# Substitutions in a nanobody directed at a putative pre-16S rRNA nuclease

The surface covered by the nanobody comprised one face of a helix, together with neighbouring strands and loops, on a bacterial putative pre-16S rRNA nuclease. Charged and polar side chains lined the helix, beside a small hydrophobic patch. All structures and effects on binding described here were computed, and none was measured.

Target sequence: MVIISFDVGVKRIGVAVCDANQIIASPLKTLINNNNLDIELKKIFKEYNPEKILIGNPVNMDGSKNNSIDFIEKFVNKIKNLFPDKEIIFWDERLTSKDAEEIMIKANTSRKKRKNKIDMVAAALILRSYLNSNRLR

Starting nanobody sequence: EVQLLESGGGLVQPGGSLRLSCAASGRTFSTYSMAWFRQAPGKERELVSEILRSGSTNYADSVKGRFTISRDNSKNTLYLQMNSLKPEDTAVYYCNALSLLRGPNSDYWGQGTLVTVSS

A model of the two together, with the target as the first chain:
């Protein structure tokens, strides 16, 4: 069964999914946090029909990034409203956005391309961390 | 962890008002984002209103201008003032507390209180 993960930001939301066997986490896309978000989420859930929704929890990592997590709280309630039958799991993977950026810098990815892809790669790192913890159980 | 208990539901005529309460027991009430959801017979549960940790509020379009969410952190109580009630507001109303702690089942739900709007 597929697991979807989200790296939720104020302006952008990184999305990643795993394969049906839950072995490989892959970046999927970056969504814009605007009036079309509901439509885009419905399209993704129709295509992948995930059993679980993993949401990155930046509280310990962000510390004082913007002094508020309102955007995460709103996103979670939107998911509960749109997909009330799906299990939501919060997963803390510290420095995932920093780690994703460092990986892309080492690969000589341009600053513009890094901004467009960093969120979906961070979502994939969160998902990979979750999948790895399950194998160690 | 927190336990939630809703009250204030009942039978009311169209155009009437009710005030729902959700008493929270347990640790720090102010660290949760709170919400009201409702589920009408034969329908999926839907978000009615939310009040975030920051105090910011949001409402479903169907209740905007008629319902008011509020919280009193000193009493560990969440409220929903429902005015100008309509038959389509008939539902079981659930209190929800969202915790962002790592792991599954990061939120808490009350058992619900029934609101019936009927002439």

Residues were numbered sequentially along each chain, without an antibody numbering scheme. In the starting model, the binder's CDR2 lay against target Asp70, Glu73, Lys74 and Asn77 on the helix. Its framework met Lys80 and Asn81, while CDR3 reached from Lys80 across Phe90 to Asn57. Each mutant was compared with the working design, the best sequence obtained up to that point.

## L52I

Binder Leu52, in CDR2, packed against target Asp70, Glu73 and Lys74. On substitution with isoleucine, the modelled interface deteriorated sharply, and the nanobody could no longer be placed with confidence. Isoleucine is the same size as leucine but branches nearer the backbone, so shape probably mattered here.

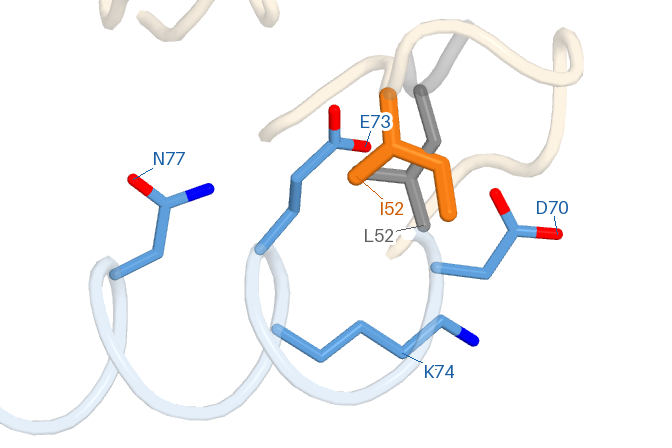
L52I beside target Asp70, Glu73, Lys74 and Asn77, with the old side chain in gray, the new one in orange and target residues in blue. These views use one predicted model apiece and draw its polar contacts as dashes; the discussion ignores those that don't recur across predictions.

## S56G

This substitution removed the side chain of CDR2 Ser56, which only grazed target Asp70. Predicted binding was greatly reduced, and no reliable arrangement of the complex emerged. So faint a contact did not explain the loss, although glycine may have loosened the loop.

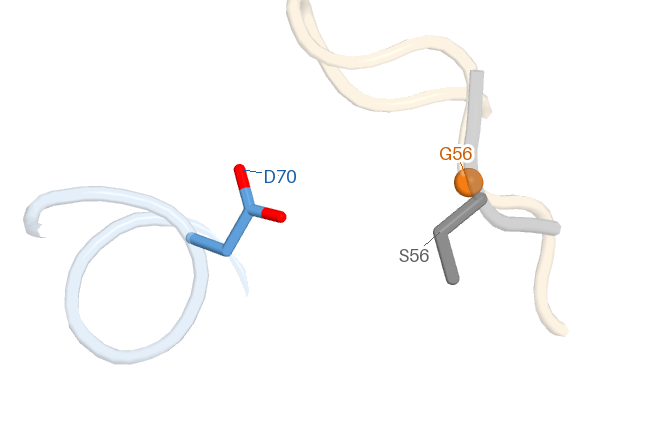
S56G near target Asp70.

## L52I/S99V

Isoleucine again replaced binder Leu52 against target Asp70, Glu73 and Lys74, while valine replaced CDR3 Ser99, which brushed target Phe90. The modelled interface deteriorated severely, leaving the binder's position uncertain. Because L52I had done as much alone, the effect of S99V could not be judged.

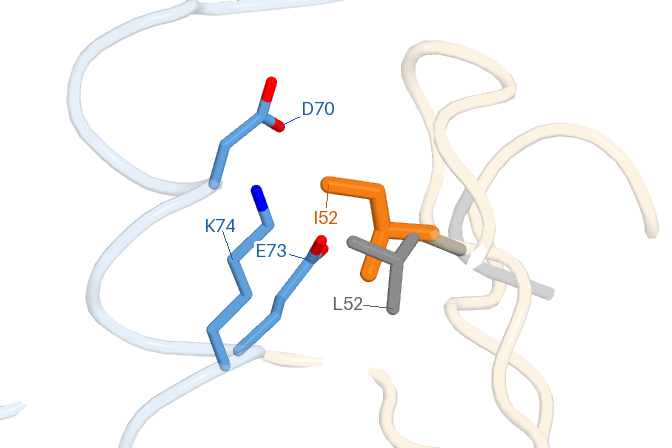
L52I in the double mutant, with target Asp70, Glu73 and Lys74.

## S99L

Binder Ser99, at the edge of target Phe90, was next changed to leucine. Predicted binding was improved, and this mutant became the working design. Leu99 made no persistent contact with the target, so the gain was presumably indirect, perhaps arising from the conformation of CDR3.

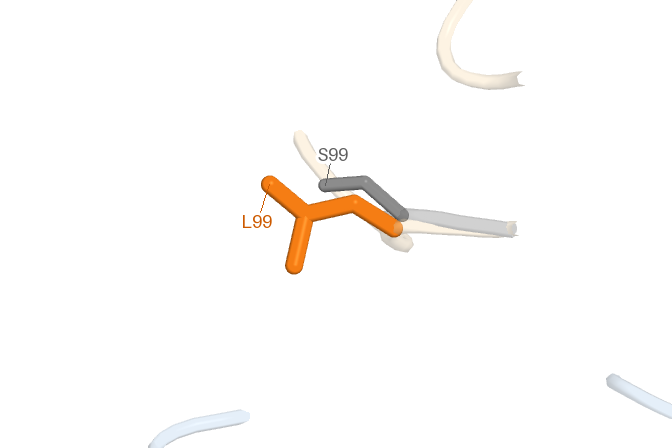
S99L, with no target residue near enough to be drawn.

## L52N

Asparagine was introduced at binder Leu52, which rested on target Asp70, Glu73 and Lys74. A large reduction in predicted binding followed, and the model found no dependable placement. Asparagine branches where leucine does but is polar. Taken with L52I, this suggested that the site required both the shape and the hydrophobicity of leucine, which can pack on the aliphatic parts of charged side chains.

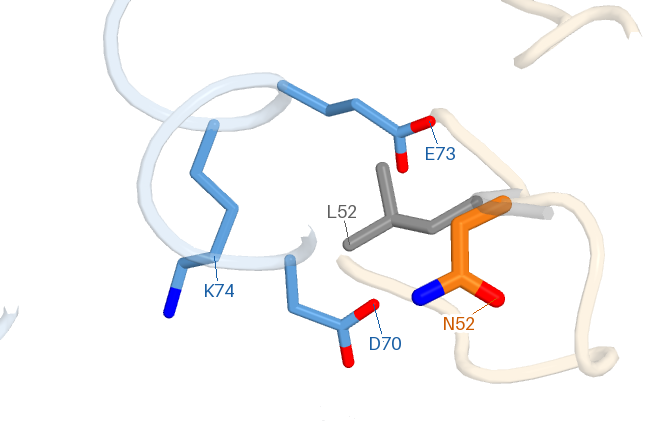
L52N laid onto the earlier design's pose, with target Asp70, Glu73 and Lys74.

## S56L/L100H

Leucine replaced binder Ser56, at the margin of target Asp70, and histidine replaced CDR3 Leu100, which in the working design lay against target Met61, Ile72 and Phe90. The modelled interface deteriorated drastically, and the docking became unreliable. A polar imidazole would plausibly suit that hydrophobic patch poorly. However, position 56 had already proved sensitive, and neither substitution was tested alone.

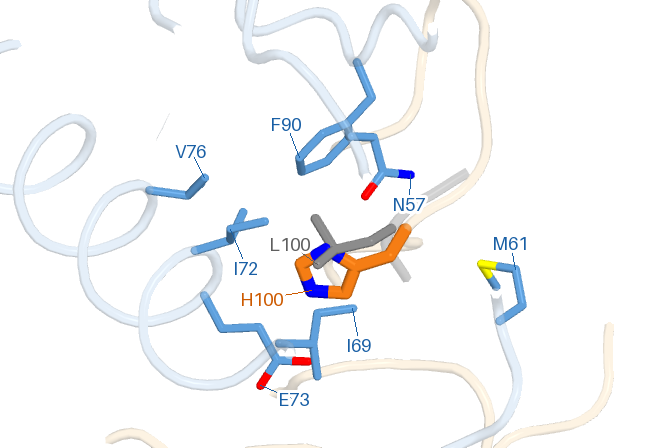
L100H among target residues including Met61, Ile72 and Phe90.

## L101G

CDR3 Leu101, which hydrogen-bonded to target Asn57 through its backbone, was replaced by glycine. The modelled interface improved, and L101G joined S99L in the working design.

Gly101 kept the bond to Asn57. Elsewhere, binder Arg53 left target Ile69 to pack on Gly63 and hydrogen-bond to its backbone, while binder Glu44 came near the like-charged target Asp85. The leucine side chain was apparently dispensable, and glycine may have let the loop settle more easily.

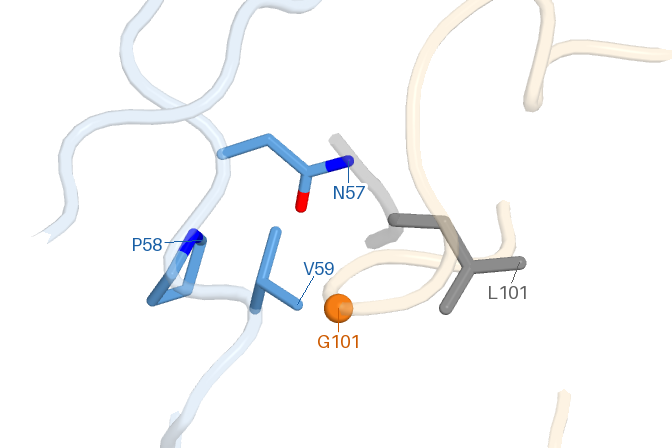
L101G with target Asn57, Pro58 and Val59, the old binder being laid onto the new pose.

## Y32F

Tyr32 in CDR1 had no lasting contact with the target and was changed to phenylalanine. Predicted binding was essentially unchanged, and the substitution was not retained. Phe32 likewise stayed clear of the target, consistent with a dispensable hydroxyl group. The bond from binder Arg53 to target Gly63 and the approach of binder Glu44 to target Asp85 both disappeared, with no evident net effect.

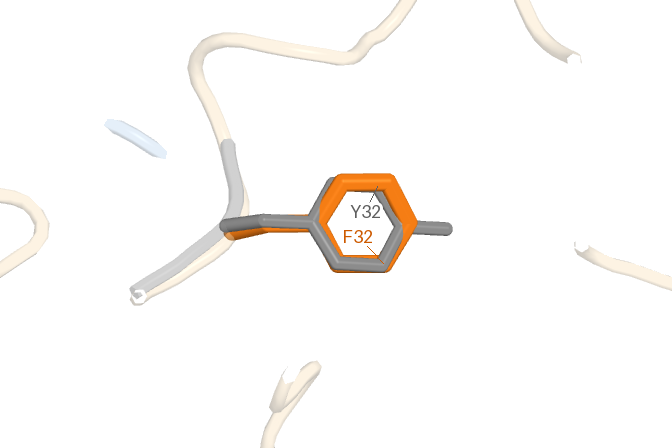
Y32F, with no target residue within drawing range.

## S33K

Lysine was substituted for CDR1 Ser33, which packed on target Glu73. Predicted binding fell steeply, and no trustworthy model of the complex was obtained. Although lysine could in principle pair with the glutamate, its long side chain probably did not fit where serine had sat.

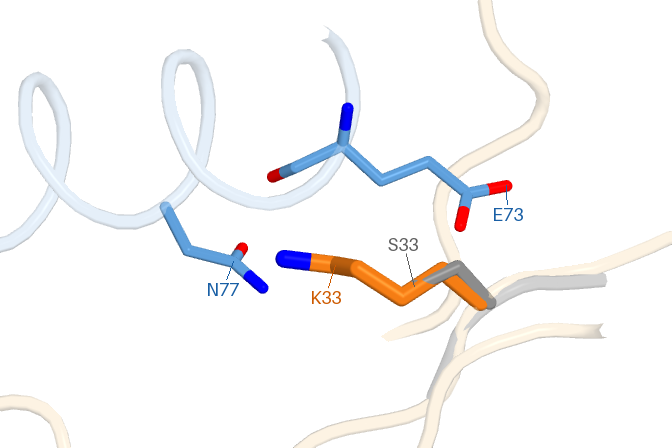
S33K laid onto the earlier design's pose, with target Glu73 and Asn77.

## A35V

Binder Ala35, in CDR1, lightly touched target Asn77. With valine in its place, the modelled interface deteriorated, and the mutant was set aside.

Val35 packed on Asn77, as did binder Leu47. Binder Phe37 gained contact with target Asn81, and binder Arg45 bonded to the backbone of target Lys80. Meanwhile, binder Glu44 left target Pro84 and Asp85, and binder Arg53 lost its bond to Gly63. The added bulk may have shifted the nanobody on the helix, so that the new contacts came with a poorer overall fit.

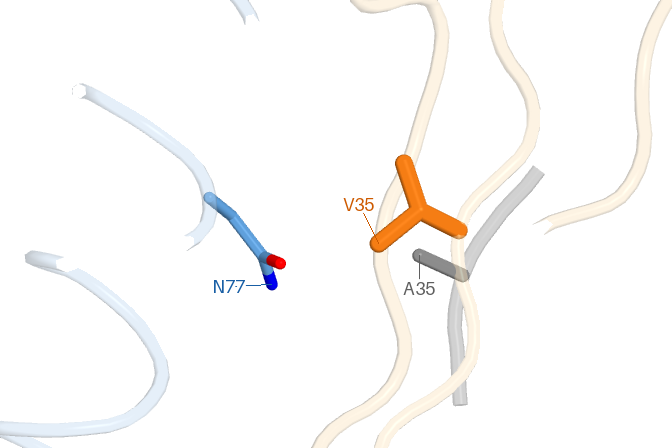
A35V beside target Asn77.

## S54W/G101L

Tryptophan replaced CDR2 Ser54, a hydrogen-bond partner of target Asp70, and leucine was restored at binder Gly101, whose backbone bonded to target Asn57. Predicted binding was severely reduced, and the binder's orientation became uncertain. Earlier designs had docked with Leu101, which cast suspicion on the bulky tryptophan and the loss of the serine hydroxyl, although S54W was never examined alone.

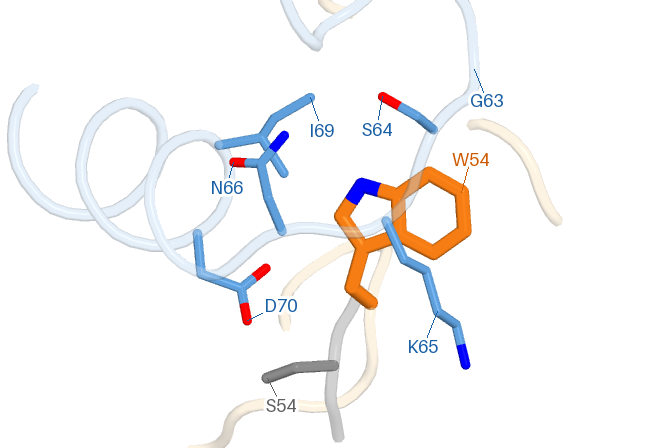
S54W near target residues Gly63 to Asn66, Ile69 and Asp70.

## R53I

CDR2 Arg53 hydrogen-bonded to the backbone of target Asp62 and Gly63, packed on Gly63, and bonded through its own backbone to target Glu73. Its substitution by isoleucine caused a large deterioration of the modelled interface.

Ile53 kept the backbone bond and packed on Glu73, but did not reach Asp62 or Gly63. Binder Ser33 and Leu52 gained contacts with Glu73, whereas Leu98 lost its own. The long, positive arginine probably suited this acidic neighbourhood better. The Gly63 bond alone was an unlikely explanation, since Y32F had lost it without penalty.

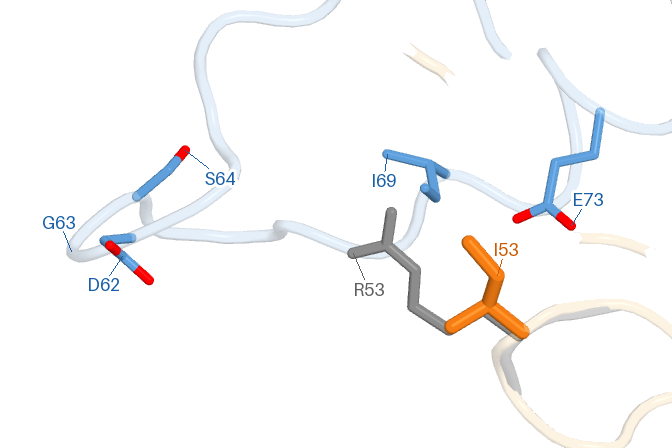
R53I with target Asp62, Gly63, Ser64, Ile69 and Glu73.

## N96Q

CDR3 Asn96, hydrogen-bonded to target Lys80, was lengthened to glutamine. Predicted binding was much reduced, and the complex could not be modelled with confidence. Both residues carry an amide, so the extra methylene group probably displaced it from Lys80 or crowded the interface.

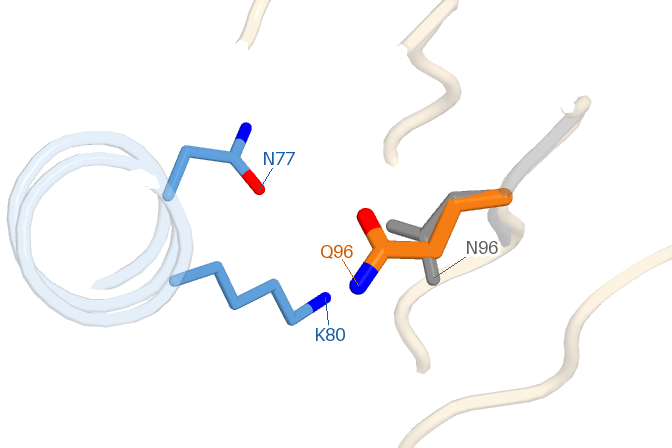
N96Q laid onto the earlier design's pose, with target Asn77 and Lys80.

## G101V

Valine was placed at binder Gly101, the backbone partner of target Asn57. The modelled interface deteriorated, and glycine was kept. Val101 only skimmed Asn57 and Phe90, without the hydrogen bond. Binder Leu100 also lost contact with target Ile69, and binder Trp109 with target Lys80. Glycine had now outperformed both leucine and valine, suggesting that the loop benefited from flexibility or lack of bulk here.

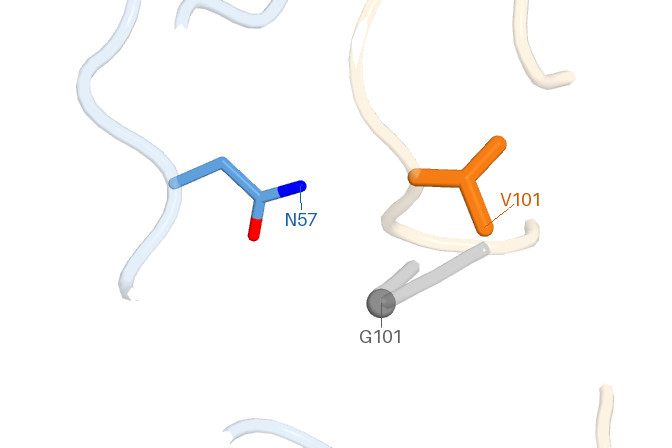
G101V with target Asn57, the old binder being laid onto the new pose.

## S33A

Binder Ser33, resting on target Glu73, was reduced to alanine. This left predicted binding about the same, and the working design kept its serine. Ala33 still packed on Glu73, while binder Arg53 gained a salt bridge to that residue and lost its bond to Gly63. Considered with S33K, the result implied that small size mattered more than the hydroxyl group.

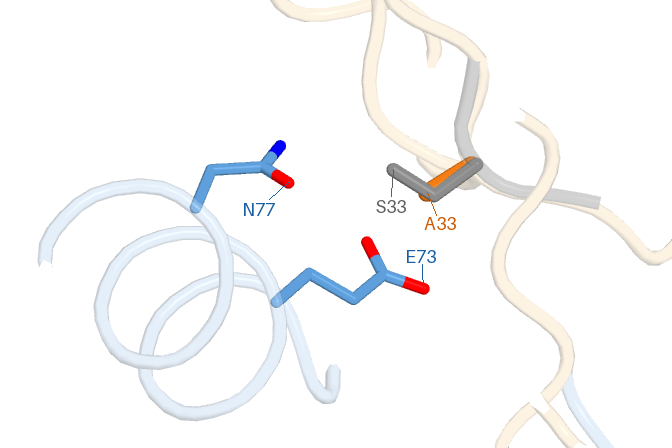
S33A beside target Glu73 and Asn77.

## N58D/P104E

Aspartate replaced CDR2 Asn58, which made only glancing contact with target Lys74, and glutamate replaced CDR3 Pro104, at the fringe of target Phe90. Predicted binding was improved, and both substitutions entered the working design.

Binder Asp58 and Glu50 each formed a salt bridge with Lys74. Glu104 hydrogen-bonded through its backbone to target Asn57, and binder Asn105 packed on Phe90, although binder Leu100 withdrew from target Ile69 and Ile72. Charge complementarity at Lys74 and release of the proline's backbone constraint were both plausible causes, but their contributions could not be separated.

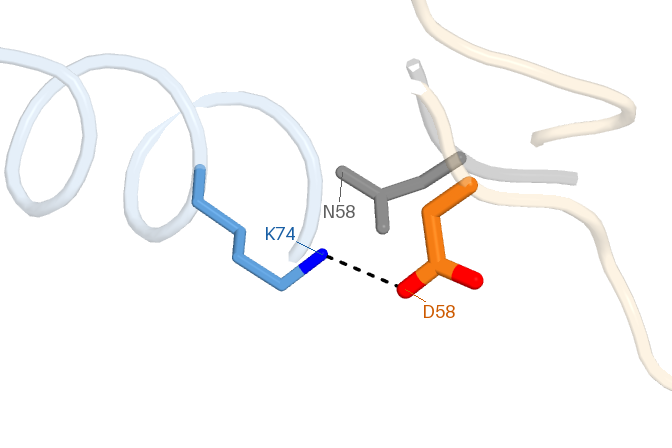
N58D in the double mutant, with target Lys74.

## The final design

The best design carried N58D, S99L, L101G and P104E. Its interface was modelled with confidence, and its predicted binding was greatly improved over that of the starting nanobody.

Final nanobody sequence: EVQLLESGGGLVQPGGSLRLSCAASGRTFSTYSMAWFRQAPGKERELVSEILRSGSTDYADSVKGRFTISRDNSKNTLYLQMNSLKPEDTAVYYCNALLLGRGENSDYWGQGTLVTVSS

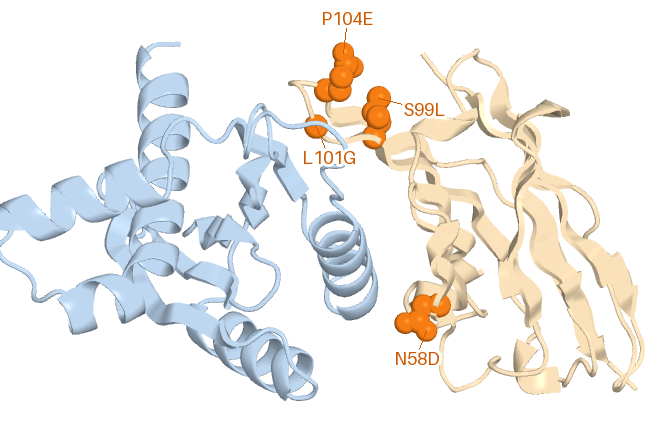
The whole final complex, with the target in pale blue, the binder in pale orange and the side chains that differ from the start as orange spheres.

Along the target helix, the predictions favored a close fit. Binder Leu52 packed on Asp70 and Lys74, binder Ser54 bonded to Asp70, and a small residue at position 33 faced Glu73. Arginine was preferred at 53, serine at 56 and alanine at 35. Acidic binder residues at 50 and 58 complemented target Lys74, with Glu50 also bonding to Asn77. Target Lys80 was held by the short amide of Asn96, the charge of Asp107 and the rings of Phe37 and Trp109, while binder Leu47 met Asn81.

Beside the helix, the favored design placed hydrophobic Leu98 and Leu100 on target Phe90, and offered target Asn57 backbone hydrogen bonds from Gly101 and Glu104. Leucine was preferred to serine at 99 despite making no stable contact.

The predictions argued against isoleucine or asparagine at binder position 52, isoleucine at 53, glycine at 56, and larger side chains at 33, 35, 96 and 101. Tryptophan at 54, leucine at 56 and histidine at 100 remained suspect, having been tested only in double mutants.